Interviewer: The target is an anti-sigma factor antagonist from Deferribacterales, or possibly one domain of it: MAFNSENTEFGGKLFETLYPINELDSYNGEELKKYTVEVVSGIDAVIINFTKVSYLNSSGLRELIQILKLMKENNKSFFLTSVNKEIMKIFVSTNLNRLFSIHESNEDAMKSFA

The starting antibody Fv, with heavy (HC) and light (LC) chains each numbered sequentially, is: VH: QVQLQESGAEVMKPGASVKISCKATGYSITNSYMEWMKQRPGGGLEYIGEIYLKFGKIYYNEKFKGKATFTADTSSNTAYMQLSSLTSEDSAVYYCARFVEGITYWGQGTTLTVSS VL: DIELTQSPATLSVTPGDSVSLSCRASQSDLGIFHWYQQKSHEPPRLLIKYYSTLESGIPSRFSGSGSGTDFTLSINSVETEDFGMYFCGQVGFGLQTFGGGTKLEIK

Predicted starting complex, target first:
Amino acid sequence: MAFNSENTEFGGKLFETLYPINELDSYNGEELKKYTVEVVSGIDAVIINFTKVSYLNSSGLRELIQILKLMKENNKSFFLTSVNKEIMKIFVSTNLNRLFSIHESNEDAMKSFA
Amino acid sequence: QVQLQESGAEVMKPGASVKISCKATGYSITNSYMEWMKQRPGGGLEYIGEIYLKFGKIYYNEKFKGKATFTADTSSNTAYMQLSSLTSEDSAVYYCARFVEGITYWGQGTTLTVSS
Amino acid sequence: DIELTQSPATLSVTPGDSVSLSCRASQSDLGIFHWYQQKSHEPPRLLIKYYSTLESGIPSRFSGSGSGTDFTLSINSVETEDFGMYFCGQVGFGLQTFGGGTKLEIK
Repeated sequence: MAFNSENTEFGGKLFETLYPINELDSYNGEELKKYTVEVVSGIDAVIINFTKVSYLNSSGLRELIQILKLMKENNKSFFLTSVNKEIMKIFVSTNLNRLFSIHESNEDAMKSFA
Repeated sequence: QVQLQESGAEVMKPGASVKISCKATGYSITNSYMEWMKQRPGGGLEYIGEIYLKFGKIYYNEKFKGKATFTADTSSNTAYMQLSSLTSEDSAVYYCARFVEGITYWGQGTTLTVSS
Repeated sequence: DIELTQSPATLSVTPGDSVSLSCRASQSDLGIFHWYQQKSHEPPRLLIKYYSTLESGIPSRFSGSGSGTDFTLSINSVETEDFGMYFCGQVGFGLQTFGGGTKLEIK
């Protein structure tokens, strides 16, 4: 499953934004992680935009935690944006919303990056 | 500057209740988790629970259910923890903490002494 | 829930010694991992965040390492201000948890 990506400069920082589609599970979560490994050294932050995501399972959550770990091990920032109400319930019920920086939009995430 | 200012030390009798305040400055308490922790002398840290006003979430560690009650006053940007039916086992330092993106930012602590 | 077991409970050293403190997790899928320092009559202070990243203002003689279930806080050439308690902590799935602590004391 392919996903779109874009590179954006905001406030002197470089952001790589990833747009997963439909499901976030072990399969496409692993693809997002592989892509993040390739770009992490050349950027200040990764944003995963959930606009097109309708489904998230426990394997997808595990992949998001692994991406968070990768970003933090490299002293880089990681944001989730545009999470719909149903997906947000999964983050809240698992308490994982307390680990991630979750914003209404990409712009909000980039502004929060100081 | 982000800061957490807890209420001062308390000396209480067994059976009483106490309300510990935690005033936040530099951010809105509505938008992040506020956690509460207990530390007895020479002991480890115990997680009491958390409140997150934005989602109406309050969680108590089972060990503290019925002992601790969390409230907040958004107009004063202040969180509260009430401890009820105090015993000597409640003598400890109690911390409020801001919890953001996996990091705990501690208040100064409130020493509670329960003596007969 | 993920249990964190710290060892040793007490470590007696002379200023100038280099030491390592251990924290072992009960499961390898823990979340975000930190080290805290606590001096007498003070709240815990964040020392190392996100496994190995030094918090601003912390001397470079401190370092964090490890992966999986085994994590180490290292102090090169202990100074007198370093004596106190050291806690590891983690947050991920389930309850936030802390280790029991290691007391670093003067020999």

Designer: Every structure and binding effect here is a computed best guess, and none is a measurement.

Interviewer: What is the expected binding outcome of LC T53S?

Designer: Probably unchanged binding. LC T53, in CDR-L2, only grazes target K72 and N75, and serine still brushes K72. The missing methyl group seems to contribute little in this pose, so the starting design remains the running best.

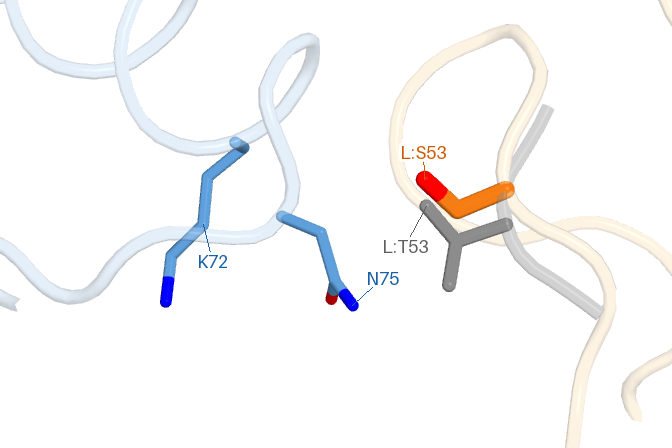
LC T53S near target K72 and N75, with the old side chain gray, the new one orange and target residues blue. Throughout, dashed lines are the polar contacts of just the one model drawn; the description keeps to bonds found in a majority of the models.

Interviewer: Any binding benefit from HC E101D + LC F93Y?

Designer: None, it's predicted to be a major liability. HC E101, in CDR-H3, makes a backbone hydrogen bond with target R98, and both rests against and hydrogen-bonds to target S101. LC F93, in CDR-L3, lies on target L61, I65 and L96. Both substitutions look conservative, yet the mutant has no reliable pose, and I can't say which is responsible.

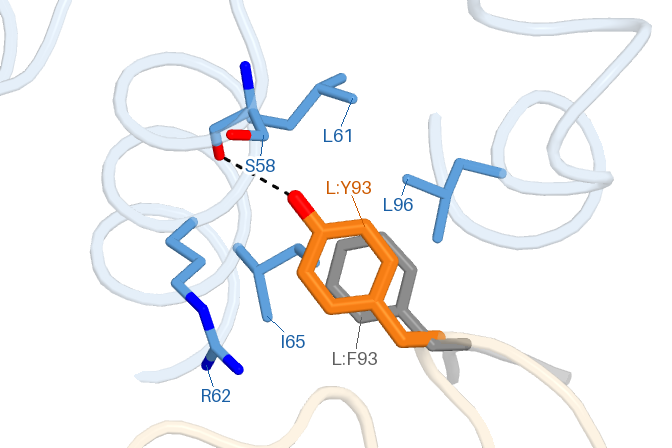
LC F93Y with target S58, L61, R62, I65 and L96.

Interviewer: What does HC E101V do to the strength of the complex?

Designer: It weakens it sharply in the prediction, leaving no dependable binding mode. Valine is short, branched and nonpolar, so it presumably can't replace glutamate's long, polar reach toward target S101. This time the loss belongs to that position alone.

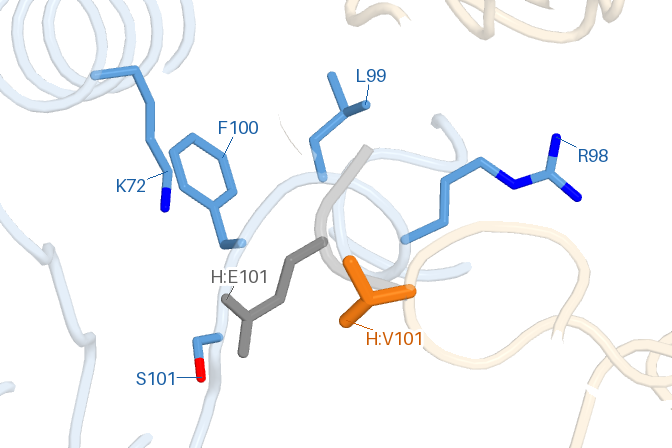
HC E101V with target K72, R98, L99, F100 and S101.

Interviewer: Does HC F55K hurt or help binding?

Designer: It's predicted to hurt badly. HC F55, in CDR-H2, sits against target M88 and V92, and with lysine the complex can't be placed with confidence. A likely reason is that it puts a charge against a nonpolar patch.

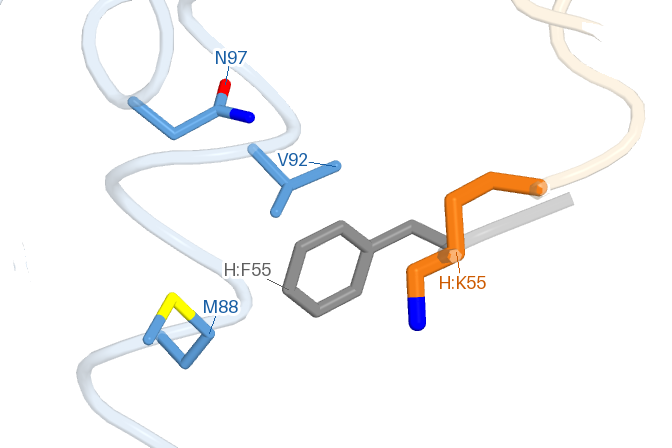
HC F55K with target M88, V92 and N97.

Interviewer: Gain, loss or no change from HC K57G?

Designer: No real change is expected. HC K57, also in CDR-H2, hydrogen-bonds to target N95 and the backbone of target V92, while glycine makes no lasting contact. Those bonds appear dispensable, perhaps because water can satisfy the same groups about as well.

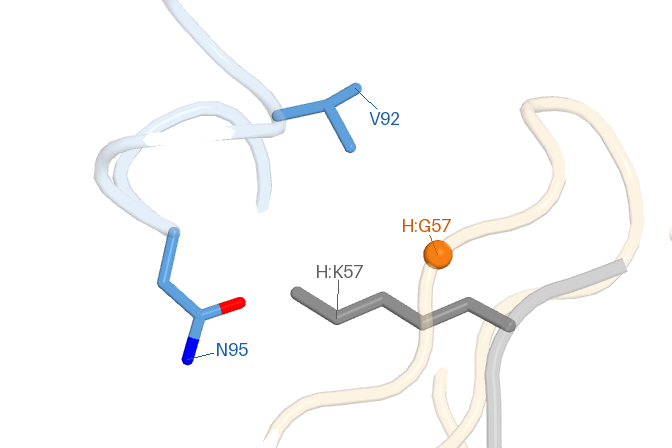
HC K57G with target V92 and N95.

Interviewer: Tighter or looser binding after HC G102L + LC G92V?

Designer: Much looser, as modelled. HC G102, in CDR-H3, forms a backbone-to-backbone hydrogen bond with target R98, and LC G92, in CDR-L3, skims target L96, R98 and L99. With both replaced, no convincing pose emerges. Glycine allows close approach and unusual backbone angles, so either could matter, but this mutant can't separate them.

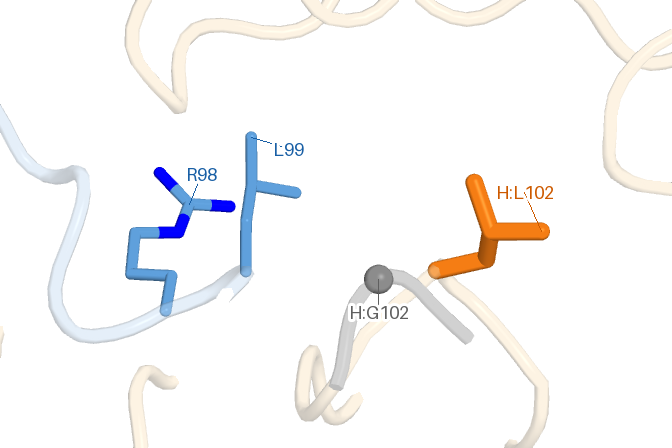
HC G102L with target R98 and L99.

Interviewer: What should we expect from HC K57Y?

Designer: Probably about the same binding. Tyrosine keeps a hydrogen bond to target N95 and leans on target V92, where lysine bonded to the backbone. Since lysine, glycine and tyrosine fare alike, I infer that this position is permissive.

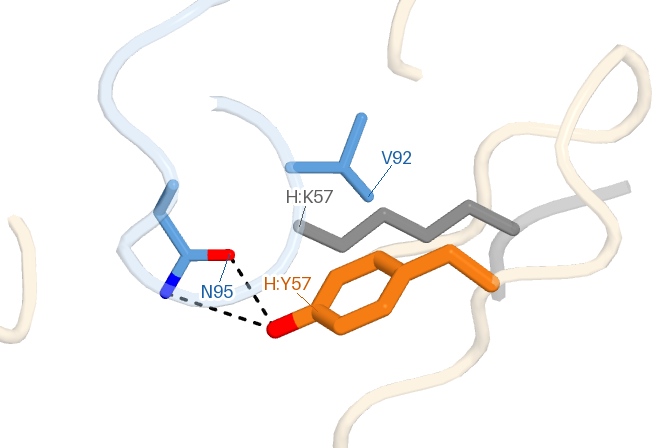
HC K57Y with target V92 and N95.

Interviewer: Is there any benefit from HC E101W + LC F93N?

Designer: No, the prediction is a severe setback, with no trustworthy pose. A bulky ring replaces the glutamate beside target S101, and a small amide replaces the ring on target L61, I65 and L96. The earlier valine result makes losing HC E101 a plausible cause, but the share due to LC F93N is unknown.

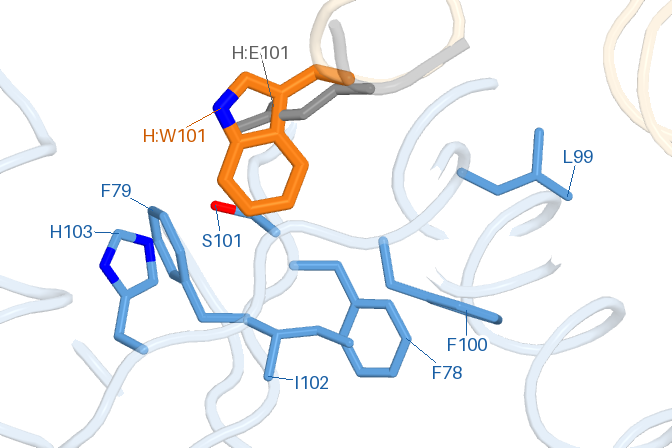
HC E101W laid onto the earlier design's pose, with target residues including F78, F79, F100 and S101.

Interviewer: How does HC F55L affect the strength of the complex?

Designer: Nothing notable is predicted. Leucine stays against target V92, though it gives up phenylalanine's contact with target M88. Set beside the lysine result, this suggests that in this pose the site suits a nonpolar side chain but doesn't need a ring.

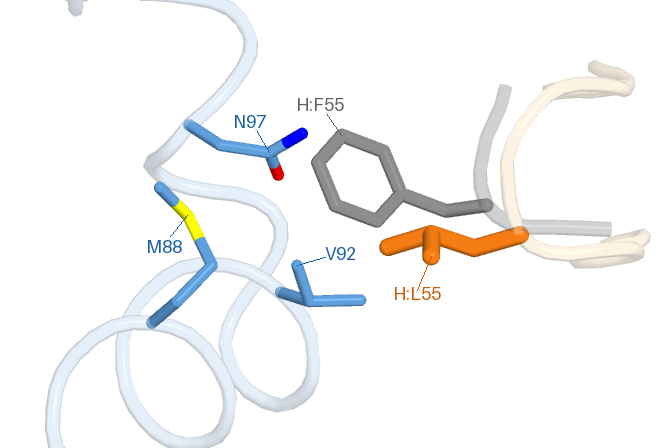
HC F55L with target M88, V92 and N97.

Interviewer: Does LC D29E + LC V91A hurt or help?

Designer: Neither, according to the prediction. In CDR-L1, LC E29 keeps the salt bridge that aspartate makes with target R62. In CDR-L3, LC V91 presses on target L99, whereas alanine only brushes target R98 and L99. The pair is tolerated, though small opposing effects could be cancelling.

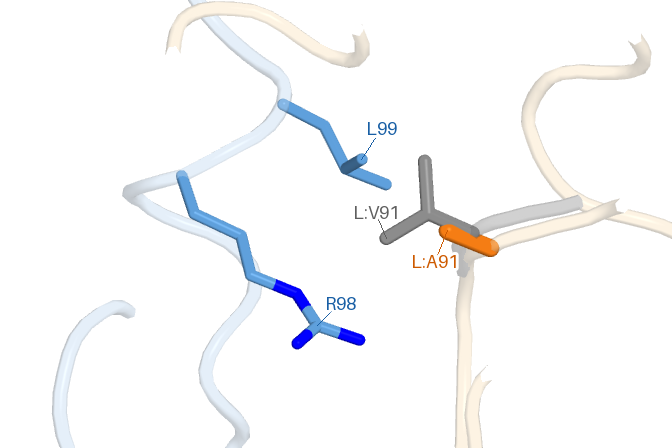
LC V91A with target R98 and L99.

Interviewer: Is HC E101L + LC G94N a gain, a loss or no change?

Designer: A predicted loss. Leucine removes the acid beside target S101, and asparagine replaces a CDR-L3 glycine whose backbone hydrogen-bonds to target R98. The mutant's pose is uncertain, so neither substitution can be singled out. Still, every mutant lacking HC E101 has fared worse, and the starting design is still the running best.

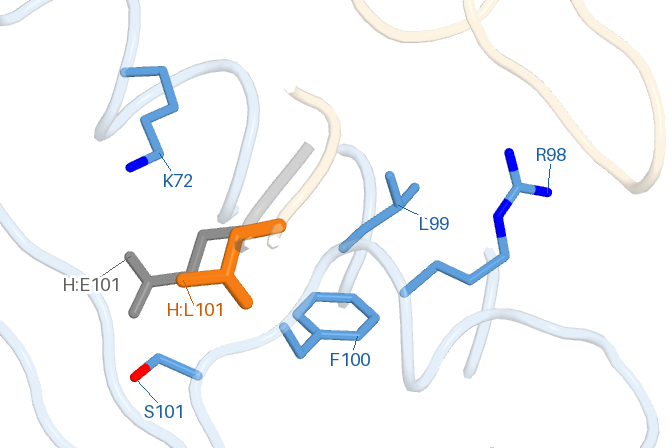
HC E101L with target K72, R98, L99, F100 and S101.

Interviewer: Is binding tighter or looser after LC Y51D + LC L95E?

Designer: Much tighter in the prediction, and this mutant becomes the running best. LC Y51, in CDR-L2, lies against target K69 and E73. Aspartate keeps contact with K69 and adds a salt bridge to it. LC L95, in CDR-L3, only grazes target R98, and glutamate there has no persistent contact.

The interface also rearranges. HC E101 gains a salt bridge with target K72, LC L30 settles against target R62, and the LC G31 backbone hydrogen-bonds to target K69. Meanwhile HC Y33 stops packing against target N97, and HC F55 leaves target M88 and V92. Pairing acids with the lysines of this target helix is an appealing explanation, but neither substitution is tested alone.

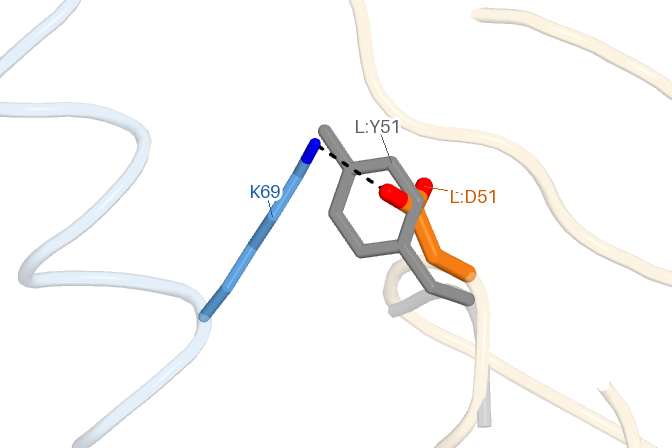
LC Y51D with target K69, the old binder laid onto the new pose.

Interviewer: What binding outcome is expected for LC I32V?

Designer: Probably improved binding, so it joins the running best. This CDR-L1 residue sits against target K69 and L99 as either isoleucine or valine. The slightly smaller side chain may fit more comfortably, but the contacts don't explain the gain.

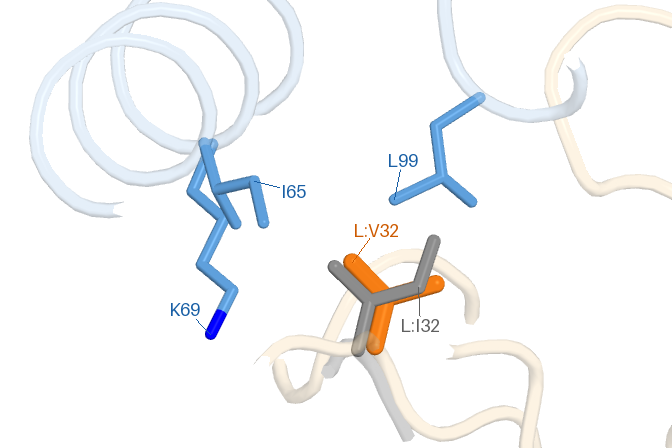
LC I32V with target I65, K69 and L99.

Interviewer: Does LC G92K bring any binding benefit?

Designer: None, it's a large liability in the model. In the running best, the LC G92 backbone hydrogen-bonds to target R98. With lysine there is no credible pose. Crowding or repulsion from the arginine could be at work, and crowding would also fit the earlier mutant with valine here.

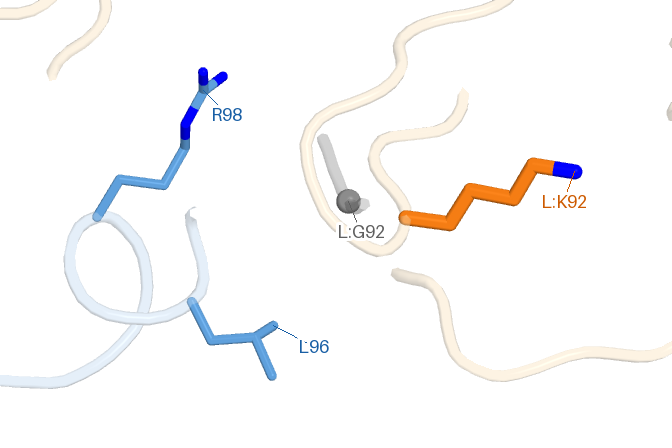
LC G92K with target L96 and R98.

Interviewer: What does HC G102L alone do to the strength of the complex?

Designer: It's predicted to weaken it greatly. Glycine's backbone bond to target R98 disappears, and leucine finds no stable contact. Packing is also lost between HC E101 and target S101, LC L30 and target L96, and LC T53 and target E73. I infer that a side chain here keeps CDR-H3 from seating closely, with effects across both chains.

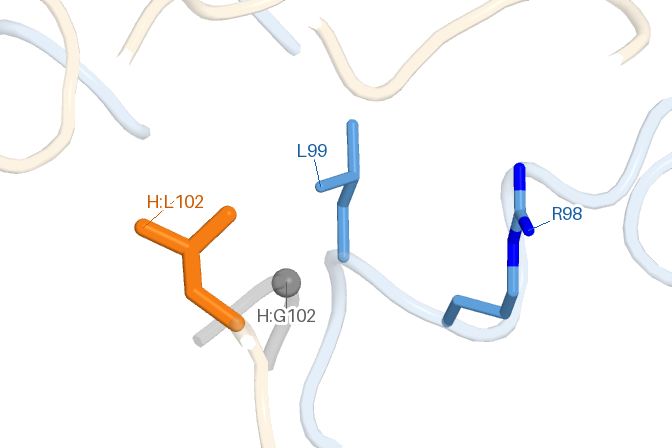
HC G102L with target R98 and L99.

Interviewer: Does LC F93E hurt or help?

Designer: It helps in the prediction, and is carried into the running best. By now LC F93 rests on target T94, having left its original hydrophobic patch. Glutamate lies against target L96 and makes a backbone hydrogen bond with target N95. It has no salt bridge, so better seating of the loop may be the reason. The earlier tyrosine and asparagine mutants had a different background and also lost HC E101, so they don't show that a ring is needed.

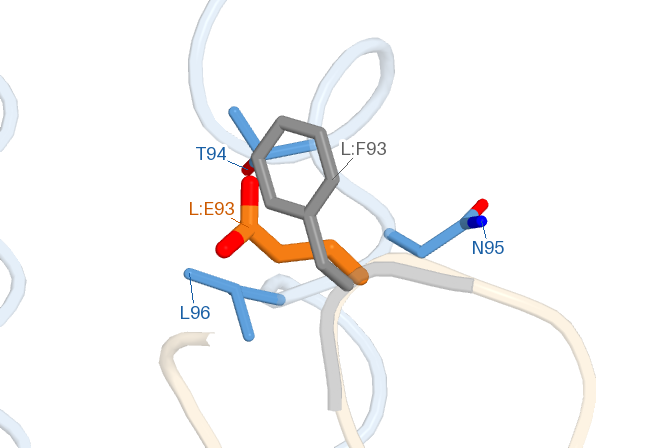
LC F93E with target T94, N95 and L96.

Interviewer: Gain, loss or no change from LC L30G?

Designer: A large predicted loss. LC L30, in CDR-L1, nestles among target S58, L61, R62 and L96, while glycine only skims target I65 and K69. Hydrogen bonds appear from HC K57 to target N95, the HC E101 backbone to target R98, and the LC G31 backbone to target K69. They apparently can't make up for the leucine's packing, and glycine may also loosen the loop.

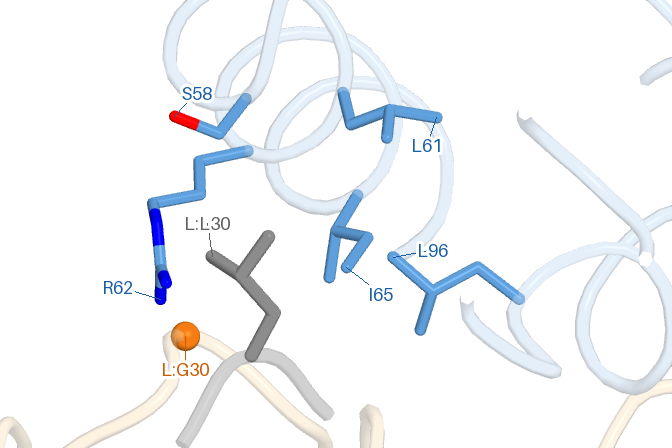
LC L30G with target S58, L61, R62, I65 and L96.

Interviewer: Which design comes out best overall?

Designer: The one carrying LC I32V + LC Y51D + LC F93E + LC L95E, with the heavy chain unchanged. It's predicted to bind far better than the start, with a confidently modelled interface. Its sequence is: VH: QVQLQESGAEVMKPGASVKISCKATGYSITNSYMEWMKQRPGGGLEYIGEIYLKFGKIYYNEKFKGKATFTADTSSNTAYMQLSSLTSEDSAVYYCARFVEGITYWGQGTTLTVSS VL: DIELTQSPATLSVTPGDSVSLSCRASQSDLGVFHWYQQKSHEPPRLLIKYDSTLESGIPSRFSGSGSGTDFTLSINSVETEDFGMYFCGQVGEGEQTFGGGTKLEIK

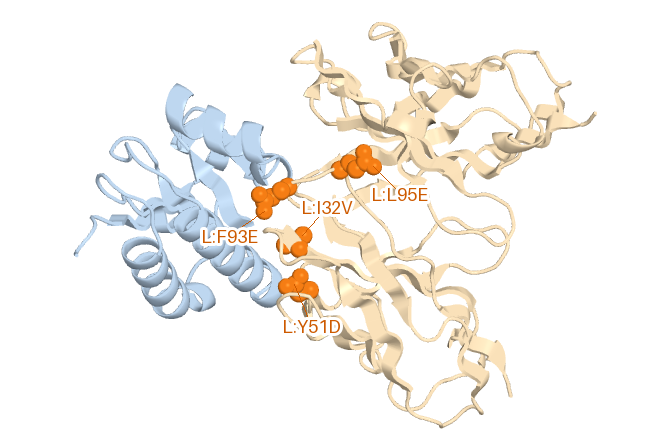
The final complex, target pale blue and binder pale orange, with side chains that differ from the start as orange spheres.

Interviewer: What does this target want from a binder?

Designer: The predictions favor a close fit around target R98. HC E50 forms a salt bridge with it, HC Y33 and HC F99 pack against it, and HC G102, LC G92 and LC G94 hydrogen-bond to it through their backbones. Glycine looks important at HC 102 and LC 92, while LC 94 is changed only as part of a pair.

They also favor acids facing the target's helical lysines: LC D51 at K69, and HC E101 at K72, where it also touches target S101. Nonpolar packing completes the fit, with leucine at LC 30 against target L61 and L96, and compact valines at LC 32 and LC 91 on target L99. In the final arrangement, glutamate is preferred to phenylalanine at LC 93, beside target N95 and L96.

In the starting pose, HC 57 tolerates very different side chains, and HC 55 accepts leucine but not lysine. The main things to avoid, on these predictions, are bulk at HC 102 or LC 92, replacing HC E101, and stripping the side chain from LC L30.